# Mutations in an antibody Fv directed at an acylphosphatase

The target is an acylphosphatase from Planctomycetota, and the binder is an antibody Fv.

Target sequence: MQTCKHVHYRGRVQGVGFRMTTKRIAEGFAVTGYVRNLPDGGVEVVASGESGEVAAFLAAVSERMGSLIREQTMADVACDSFSSFEIRI

Starting design: VH: EVQLQQSGAELVKPGASVKLSCKASGYNFLVHFMHWVKQRPGRGLEWIGRIFPAEDYTKYNLKFKSKATLTVDKPSSTAYMQLSSLTSEDSAVYYCARENFLLPPLLAYWGQGTTLTVSS VL: QAVVTQESALTTSPGETVTLTCRSSTGAVTTSDHANWVQEKPRHLFTGLIGGTSNRAPGVPARFSGSLIGNKAALTITGAQTEDEAIYFCALFSNATYVFGGGTKLTVL

Predicted complex (target, then binder):
């Protein structure tokens, strides 16, 4: 089953290699989407793929960067078409 | 340091099942894929599948979908592969392997292998 | 399911540059296939060399490089050494599936 998730990360998440690390993690999962810095100082991730794949990807992000994340919020979003997982400006 | 310790060699009869183990240490077992790979002489490597322990999420090579079952025991950080309805074609060395933490999906950490011999 | 094809054997000499290739039956290899390279030395000693097409794992000598050449993934050893004699497997990762090639036996004489 395909799923599409939006996650908003807050904490010490900008200027610390969060986006590059997230992209590197994504290369080990069958997910598409993007990671982007937000004007509020947070980072957003949009991930699309099979539900188990997306869940595993987001769990891996939280494990690898959990000390930088103060809080996060997750929502289902419309599935846009992505060809890869990229850093978006 | 990442270590993957596999169970010892197995000699089994055709038609039986076997369960191979891979005990992991030196990292957070729950949030990294564990892969299983088959090696036969002259046949190279064949990817069997992978499991993400935290979610019990598995993906199999279609060729092995009815042959192999991947599971984990989370408290002991141990991955298992059960092979069913064994034939001589299942005689091989089987490896568990974990992806590189910085370069997924590269399989950078390998167990020592378990030799399975299926013999009548 | 894709078939990944590699040269079965190659021979080179110390100091020479050699390139191993990795072809997919389904089409051109792209960065989305996440080509990676593993070295097997005697007694089942496996070492991951290159992931993500071109990224060298920590501790892997700089003489190893990964790239896309034409429709194939490639592993280039610039200035081969006798210790590089081994079997080299490429693998592609696509749609959550991992496909190994048959391996290339590299002899360094």
């Amino acid at each position: 089953m395909q799923t599409c998730k939006h996650v908003h990360y807050r904490g010490r998440v900008q200027g610390v290699g969060f986006r590059m690390t997230t992209k590197r993690i994504a290369e080990g999962f069958a997910v598409t989407g993007y990671v982007r810095n937000l004007p509020d100082g947070g980072v957003e991730v949009v991930a699309s793929g099979e539900s188990g794949e997306v869940a595993a990807f987001l769990a891996a992000v939280s494990e690898r960067m959990g000390s930088l994340i103060r809080e996060q919020t997750m929502a289902d979003v419309a599935c846009d078409s992505f060809s890869s997982f990229e850093i978006r400006i | 340091e990442v270590q993957l310790q596999q169970s010892g060699a197995e000699l089994v009869k055709p038609g039986a099942s076997v369960k191979l183990s891979c005990k992991a240490s030196g990292y957070n077992f729950l949030v990294h894929f564990m892969h299983w790979v088959k090696q036969r002489p002259g046949r190279g490597l064949e990817w069997i599948g992978r499991i993400f322990p935290a979610e019990d999420y598995t993906k199999y090579n279609l060729k092995f979908k009815s042959k192999a079952t991947l599971t984990v025991d989370k408290p002991s950080s141990t991955a298992y592969m059960q092979l069913s309805s064994l034939t001589s074609e299942d005689s091989a060395v089987y490896y568990c392997a974990r992806e590189n933490f910085l370069l997924p999906p590269l399989l950078a950490y390998w167990g020592q292998g378990t030799t399975l011999t299926v013999s009548s | 399911q894709a078939v990944v094809t590699q040269e079965s054997a190659l021979t080179t000499s110390p100091g020479e540059t050699v390139t191993l290739t990795c072809r997919s039956s389904t089409g051109a290899v792209t960065t989305s296939d996440h080509a990676n390279w593993v070295q097997e030395k005697p007694r089942h000693l496996f070492t991951g060399l290159i992931g993500g097409t071109s990224n060298r794992a920590p501790g892997v000598p700089a003489r190893f490089s990964g790239s896309l050449i034409g429709n194939k993934a490639a592993l280039t050893i610039t200035g081969a050494q006798t210790e590089d004699e081994a079997i080299y497997f490429c693998a592609l990762f696509s749609n959550a599936t991992y496909v190994f090639g048959g391996g290339t036996k590299l002899t360094v004489l």

The site spans two helical stretches, R24 to G28 and G52 to R64, along with loop residues F29 and A30 and strand residue E50. Binder residues carry the prefix H: (heavy chain) or L: (light chain), and target residues have none. Numbering is sequential along each chain rather than by an antibody scheme.

All structures and effects on binding described here are computed, not measured in a laboratory. Each step mutates the running best, initially the starting design, and is compared with it.

## 1. H:L102R

H:L102, in CDR-H3, only grazes R24. With arginine here, predicted binding is about unchanged, and the mutation is not kept. The new side chain lies near the like-charged R64, apparently gaining no useful partner.

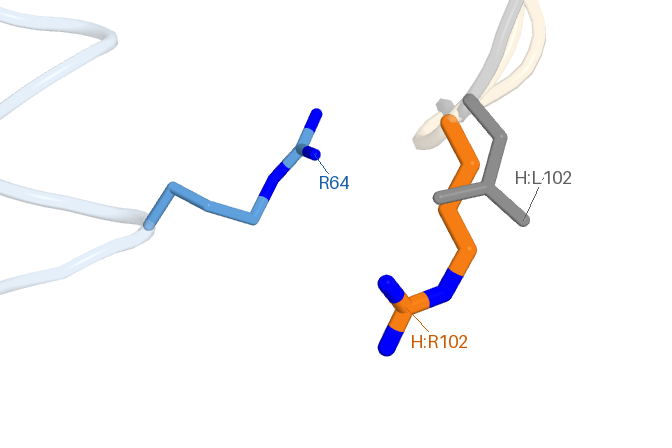
H:L102R near R64, with the old side chain in gray, the new one in orange and the target in blue. Here and below, any dashes link polar atoms that lie close in one sampled model; the discussion ignores those that don't recur across predictions.

## 2. H:F33N

H:F33, in CDR-H1, packs against F29. With H:F33N, the modelled interaction is severely undermined, and the mutation is dropped. No reliable binding arrangement emerges, probably because a small amide cannot replace the contact between two aromatic rings.

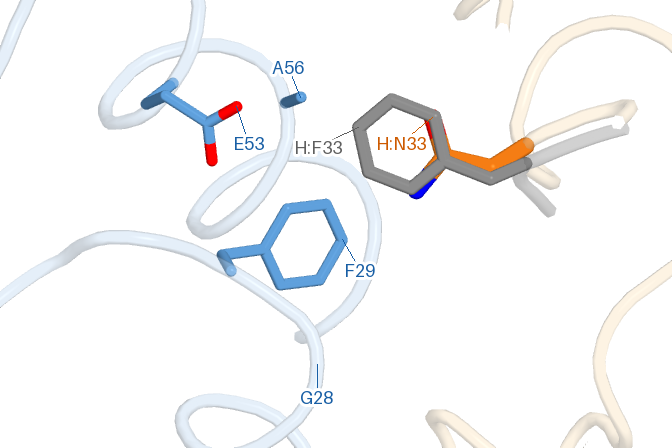
H:F33N with G28, F29, E53 and A56.

## 3. H:R50P

H:R50, in CDR-H2, forms a salt bridge with E53 and a hydrogen bond to the G28 backbone, linking both helices. Proline is predicted to be highly unfavorable and is discarded. The Fv's placement becomes uncertain. Proline can make neither interaction and may also distort the binder's backbone.

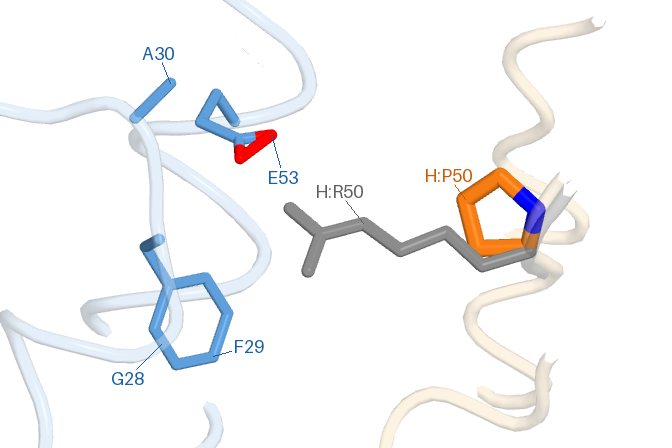
H:R50P overlaid on the earlier design's pose, with G28, F29, A30 and E53.

## 4. L:F93V

L:F93, in CDR-L3, rests on G28. The valine variant falls far below the running best in predicted binding and is set aside. It yields no dependable model of the complex. Glycine leaves the helix surface exposed, and valine is probably too short to cover it as the ring does.

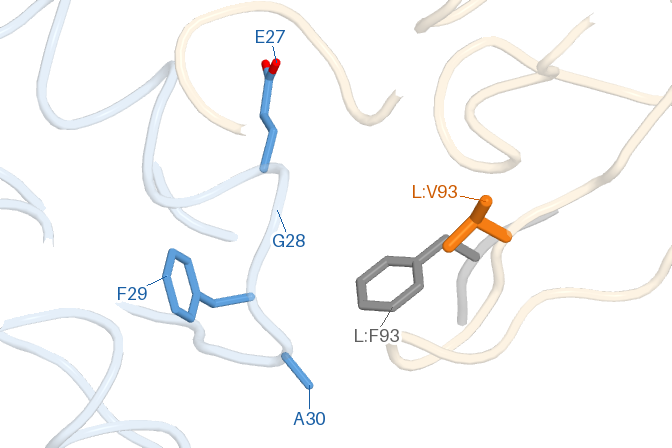
L:F93V with E27, G28, F29 and A30.

## 5. L:N95F

L:N95, also in CDR-L3, brushes A30. Placed in the running best, phenylalanine is computed to weaken binding and is not retained. The ring still only brushes A30, while H:Y57 loses its packing on E50. The extra bulk appears to find nothing to fill.

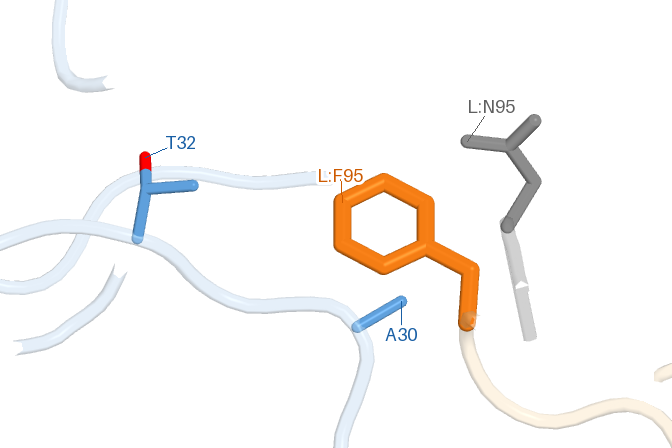
L:N95F with A30 and T32.

## 6. H:P105E

H:P105, in CDR-H3, lightly contacts E27 and G28. Following H:P105E, the complex shows improved predicted binding, and this design becomes the running best.

The glutamate forms a salt bridge with R24. H:E99 also gains one with R64, although H:Y57 stops packing on E50. The benefit probably comes from pairing the charge of R24, and removing proline may help the loop adjust.

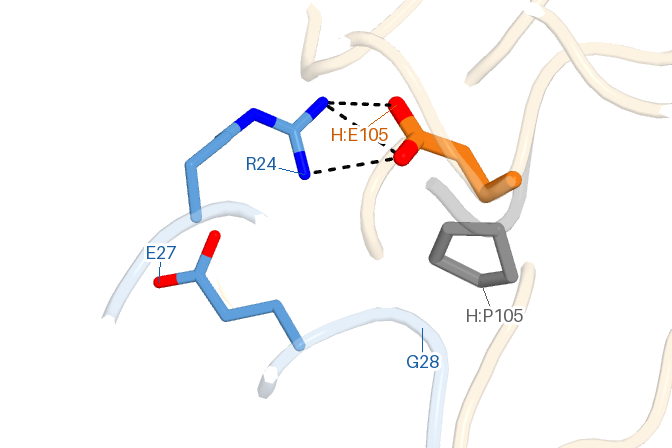
H:P105E with R24, E27 and G28.

## 7. H:F101Q

H:F101, in CDR-H3, packs on R64 and hydrogen-bonds to it through the backbone. With glutamine, the predicted binding is about the same, so the running best stands.

Glutamine preserves the packing, suggesting that a ring is unnecessary here. The backbone bond and the H:E99 salt bridge to R64 disappear, while the H:L102 backbone gains a hydrogen bond to R24.

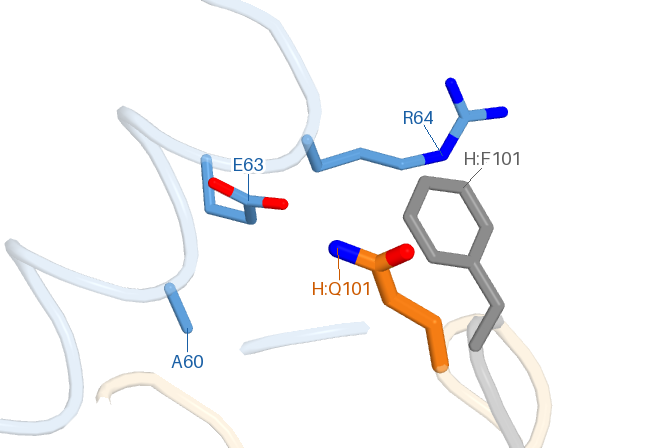
H:F101Q with A60, E63 and R64.

## 8. H:R50L, H:L102I and L:F93Y

H:R50 bonds to G28 and E53, H:L102 skims T21 and R24, and L:F93 covers G28. These mutations together greatly undermine the modelled interaction and are dropped.

No trustworthy pose remains. Leucine, like proline, lacks the charge and hydrogen-bond donors of H:R50, a plausible cause, but the three effects cannot be separated.

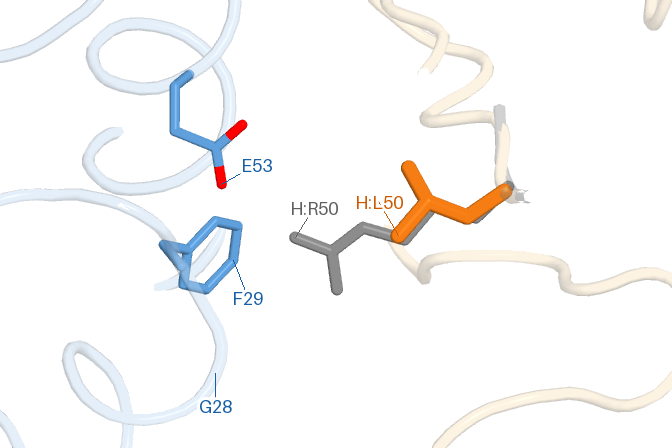
H:R50L overlaid on the earlier design's pose, with G28, F29 and E53.

## 9. H:H32Y, H:L103Q and L:Y98H

H:H32, in CDR-H1, grazes E63 and R64, and H:L103, in CDR-H3, grazes R24. L:Y98, in CDR-L3, has no stable target contact. The combination is predicted to be strongly unfavorable and is discarded.

H:Y32 packs on R64, but neither H:Q103 nor L:H98 engages the target, and H:P104 loses its packing on R24. These modest shifts do not explain so large a decline.

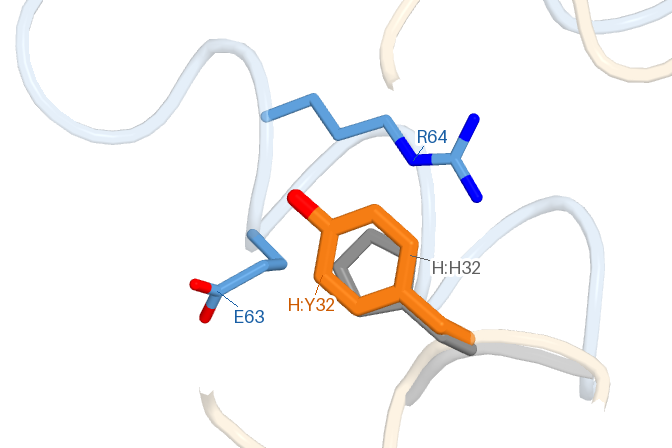
H:H32Y with E63 and R64.

## 10. H:L102R

The mutation from step 1 now enters a design carrying H:E105, where H:L102 skims T21 and R24. The variant greatly underperforms the running best in predicted binding and is not kept.

The arginine makes no lasting contact, and both the H:E105 salt bridge and the H:P104 packing with R24 vanish. Its effect seems to depend on the surrounding loop, which here has a salt bridge to lose.

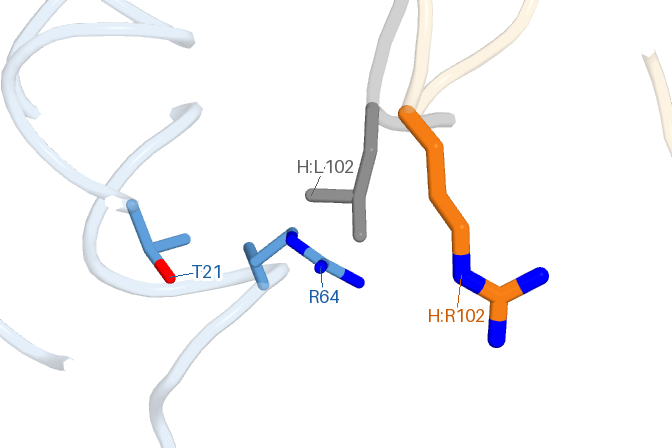
H:L102R with T21 and R64.

## 11. H:F52S, H:L103V and L:G52P

H:F52, in CDR-H2, packs on A56 and A59. H:L103 and the CDR-L2 residue L:G52 lie at the margin of R24. In the running best, this set is computed to be very damaging to binding and is abandoned.

The model no longer places the Fv reliably. Serine would leave the alanine patch uncovered and proline could strain CDR-L2, though no single cause is established.

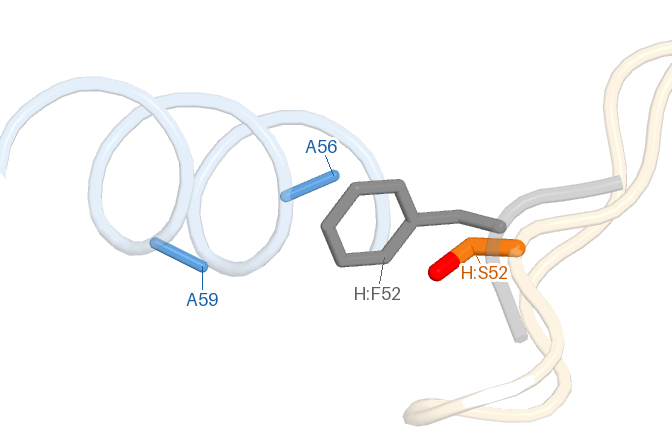
H:F52S with A56 and A59.

## 12. H:N28Y, H:F101L and H:P104R

H:N28, in CDR-H1, hydrogen-bonds to E63. In CDR-H3, H:F101 engages R64, and H:P104 packs on R24 and G28. Following these mutations, predicted binding is severely impaired, and none is carried forward.

The binding geometry is unresolved. A long, positive side chain replacing compact proline beside R24 is one suspect, but the other mutations may contribute.

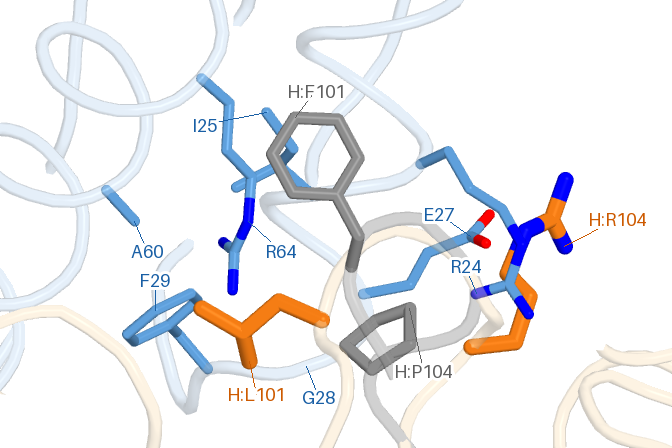
H:P104R and H:F101L overlaid on the earlier design's pose, with R24, I25, E27, G28, F29, A60 and R64.

## 13. H:L103N

H:L103 makes only a glancing contact with R24. With asparagine, predicted binding is essentially level with the running best, which stays in place. The new residue hydrogen-bonds to R24, but H:F101 loses its backbone bond to R64, so the changes may cancel.

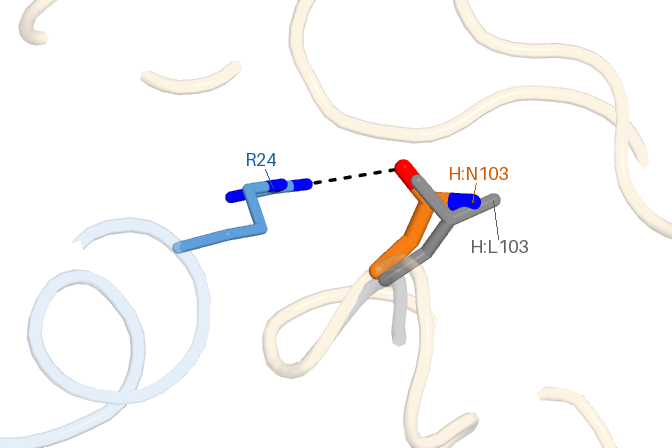
H:L103N with R24.

## 14. H:F101Q and H:L102R

H:F101 engages R64, while H:L102 skims T21 and R24. This pair leaves the modelled interaction largely undisturbed and is not adopted.

H:Q101 keeps both the packing and the backbone bond to R64, H:R102 grazes R24, and the H:E99 salt bridge is lost. Comparison with step 10 suggests that glutamine lets the loop accommodate the arginine without giving up the H:E105 salt bridge.

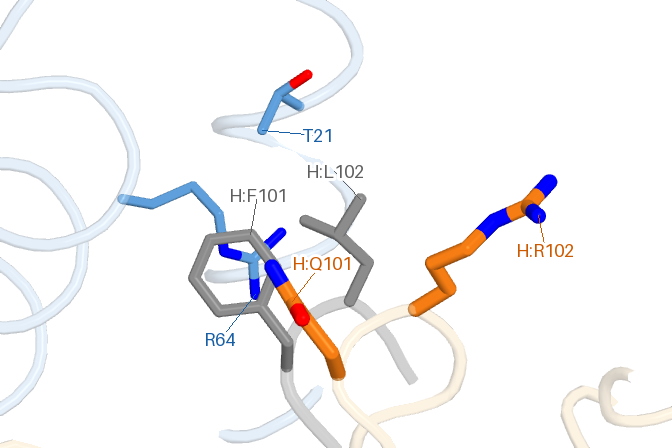
H:F101Q and H:L102R with T21 and R64.

## 15. H:E99N, H:F101Q and H:L102R

The same pair is joined by a mutation of H:E99, the CDR-H3 residue that forms a salt bridge with R64. The set is predicted to favor binding, and all three mutations enter the running best.

H:N99 has no persistent target contact. H:Q101 holds R64 as in step 14, H:R102 grazes R24 and R64, and H:Y57 regains its packing on E50. Only H:E99N distinguishes this design from step 14, so it accounts for the gain in this background. Glutamate has no target partner in that variant, and a neutral amide may be easier to accommodate than an unpaired charge.

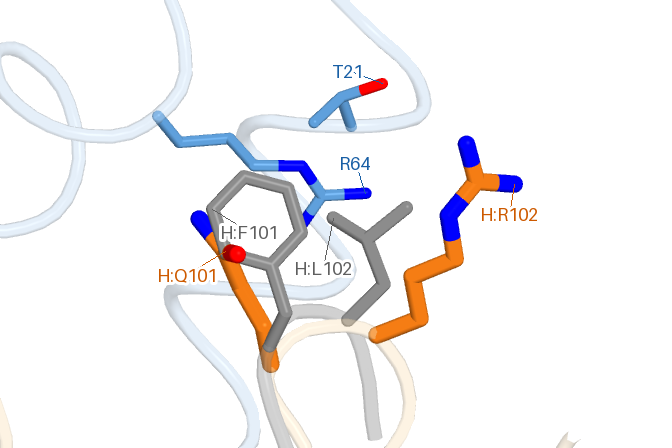
H:F101Q and H:L102R with T21 and R64.

## 16. H:Y57L, H:P104N and L:H34E

H:Y57, in CDR-H2, hydrogen-bonds to E50 and E53 and packs on both and on G52. H:P104 rests on R24 and G28, and L:H34, in CDR-L1, on E27. The variant trails the running best by a wide margin in predicted binding and is dropped.

No credible pose is found. Leucine lacks tyrosine's hydroxyl, asparagine loses proline's rigidity, and glutamate would face the like-charged E27. Any of these could contribute.

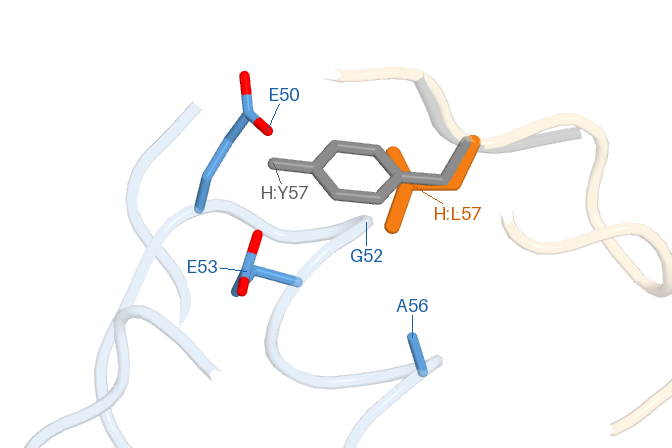
H:Y57L overlaid on the earlier design's pose, with E50, G52, E53 and A56.

## 17. H:L30T and H:L103N

H:L30, in CDR-H1, has no stable target contact, and H:L103 brushes R24. Placed in the running best, the pair is computed to improve binding, and both mutations are kept.

H:N103 hydrogen-bonds to R24, while H:T30 stays off the target. Nearby, H:V31 shifts from E63 to A59, H:H32 gains a hydrogen bond to E63, and H:F33 adds packing on A56. H:F52 loses A59, and H:Y57 loses its hydrogen bond to E50. CDR-H1 may sit better against the helix, but neither mutation is tested alone in this background.

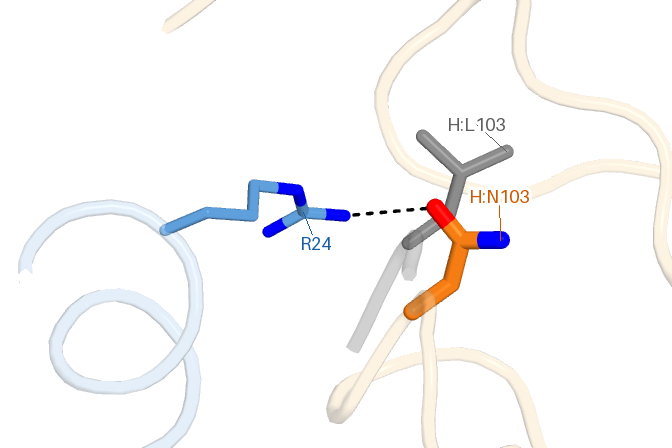
H:L103N with R24.

## The resulting design

The best design overall comes from step 17 and carries H:L30T, H:E99N, H:F101Q, H:L102R, H:L103N and H:P105E. It is predicted to bind far better than the starting design, with a confidently modelled interface.

Final design: VH: EVQLQQSGAELVKPGASVKLSCKASGYNFTVHFMHWVKQRPGRGLEWIGRIFPAEDYTKYNLKFKSKATLTVDKPSSTAYMQLSSLTSEDSAVYYCARNNQRNPELLAYWGQGTTLTVSS VL: QAVVTQESALTTSPGETVTLTCRSSTGAVTTSDHANWVQEKPRHLFTGLIGGTSNRAPGVPARFSGSLIGNKAALTITGAQTEDEAIYFCALFSNATYVFGGGTKLTVL

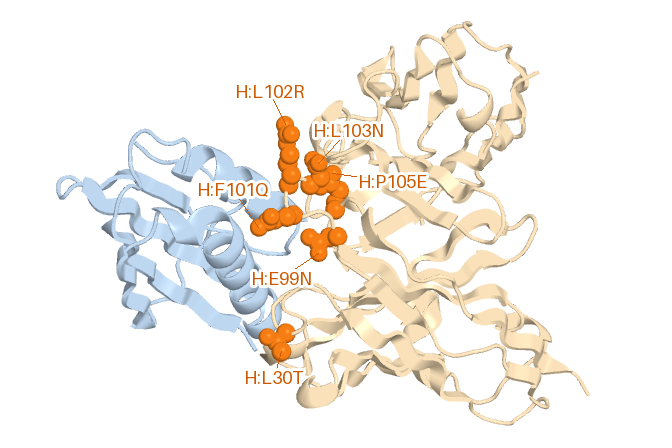
The final complex, with the target in pale blue, the binder in pale orange and side chains that differ from the start as orange spheres.

## What the predictions favor

Single mutations give the clearest support to four positions: aromatic H:F33 against F29, aromatic L:F93 over G28, arginine H:R50 joining E53 to the G28 backbone, and acidic H:E105 paired with R24.

Around them, the models favor H:F52 on the alanine patch, H:Y57 at E53, compact H:P104 near G28 and L:H34 at E27, although these are mutated only in combinations. In the final design, H:H32 bonds to E63, H:N103 bonds to R24 and H:Q101 packs on R64. A salt bridge to R64 appears dispensable, with neutral H:N99 preferred alongside H:Q101 and H:R102.

The predictions argue against shrinking the central aromatics, replacing H:R50 with a nonpolar residue, adding aromatic bulk at L:N95, or disrupting the salt bridge to R24. H:R102 is best judged together with its neighbors, since its modelled effect depends on the rest of CDR-H3.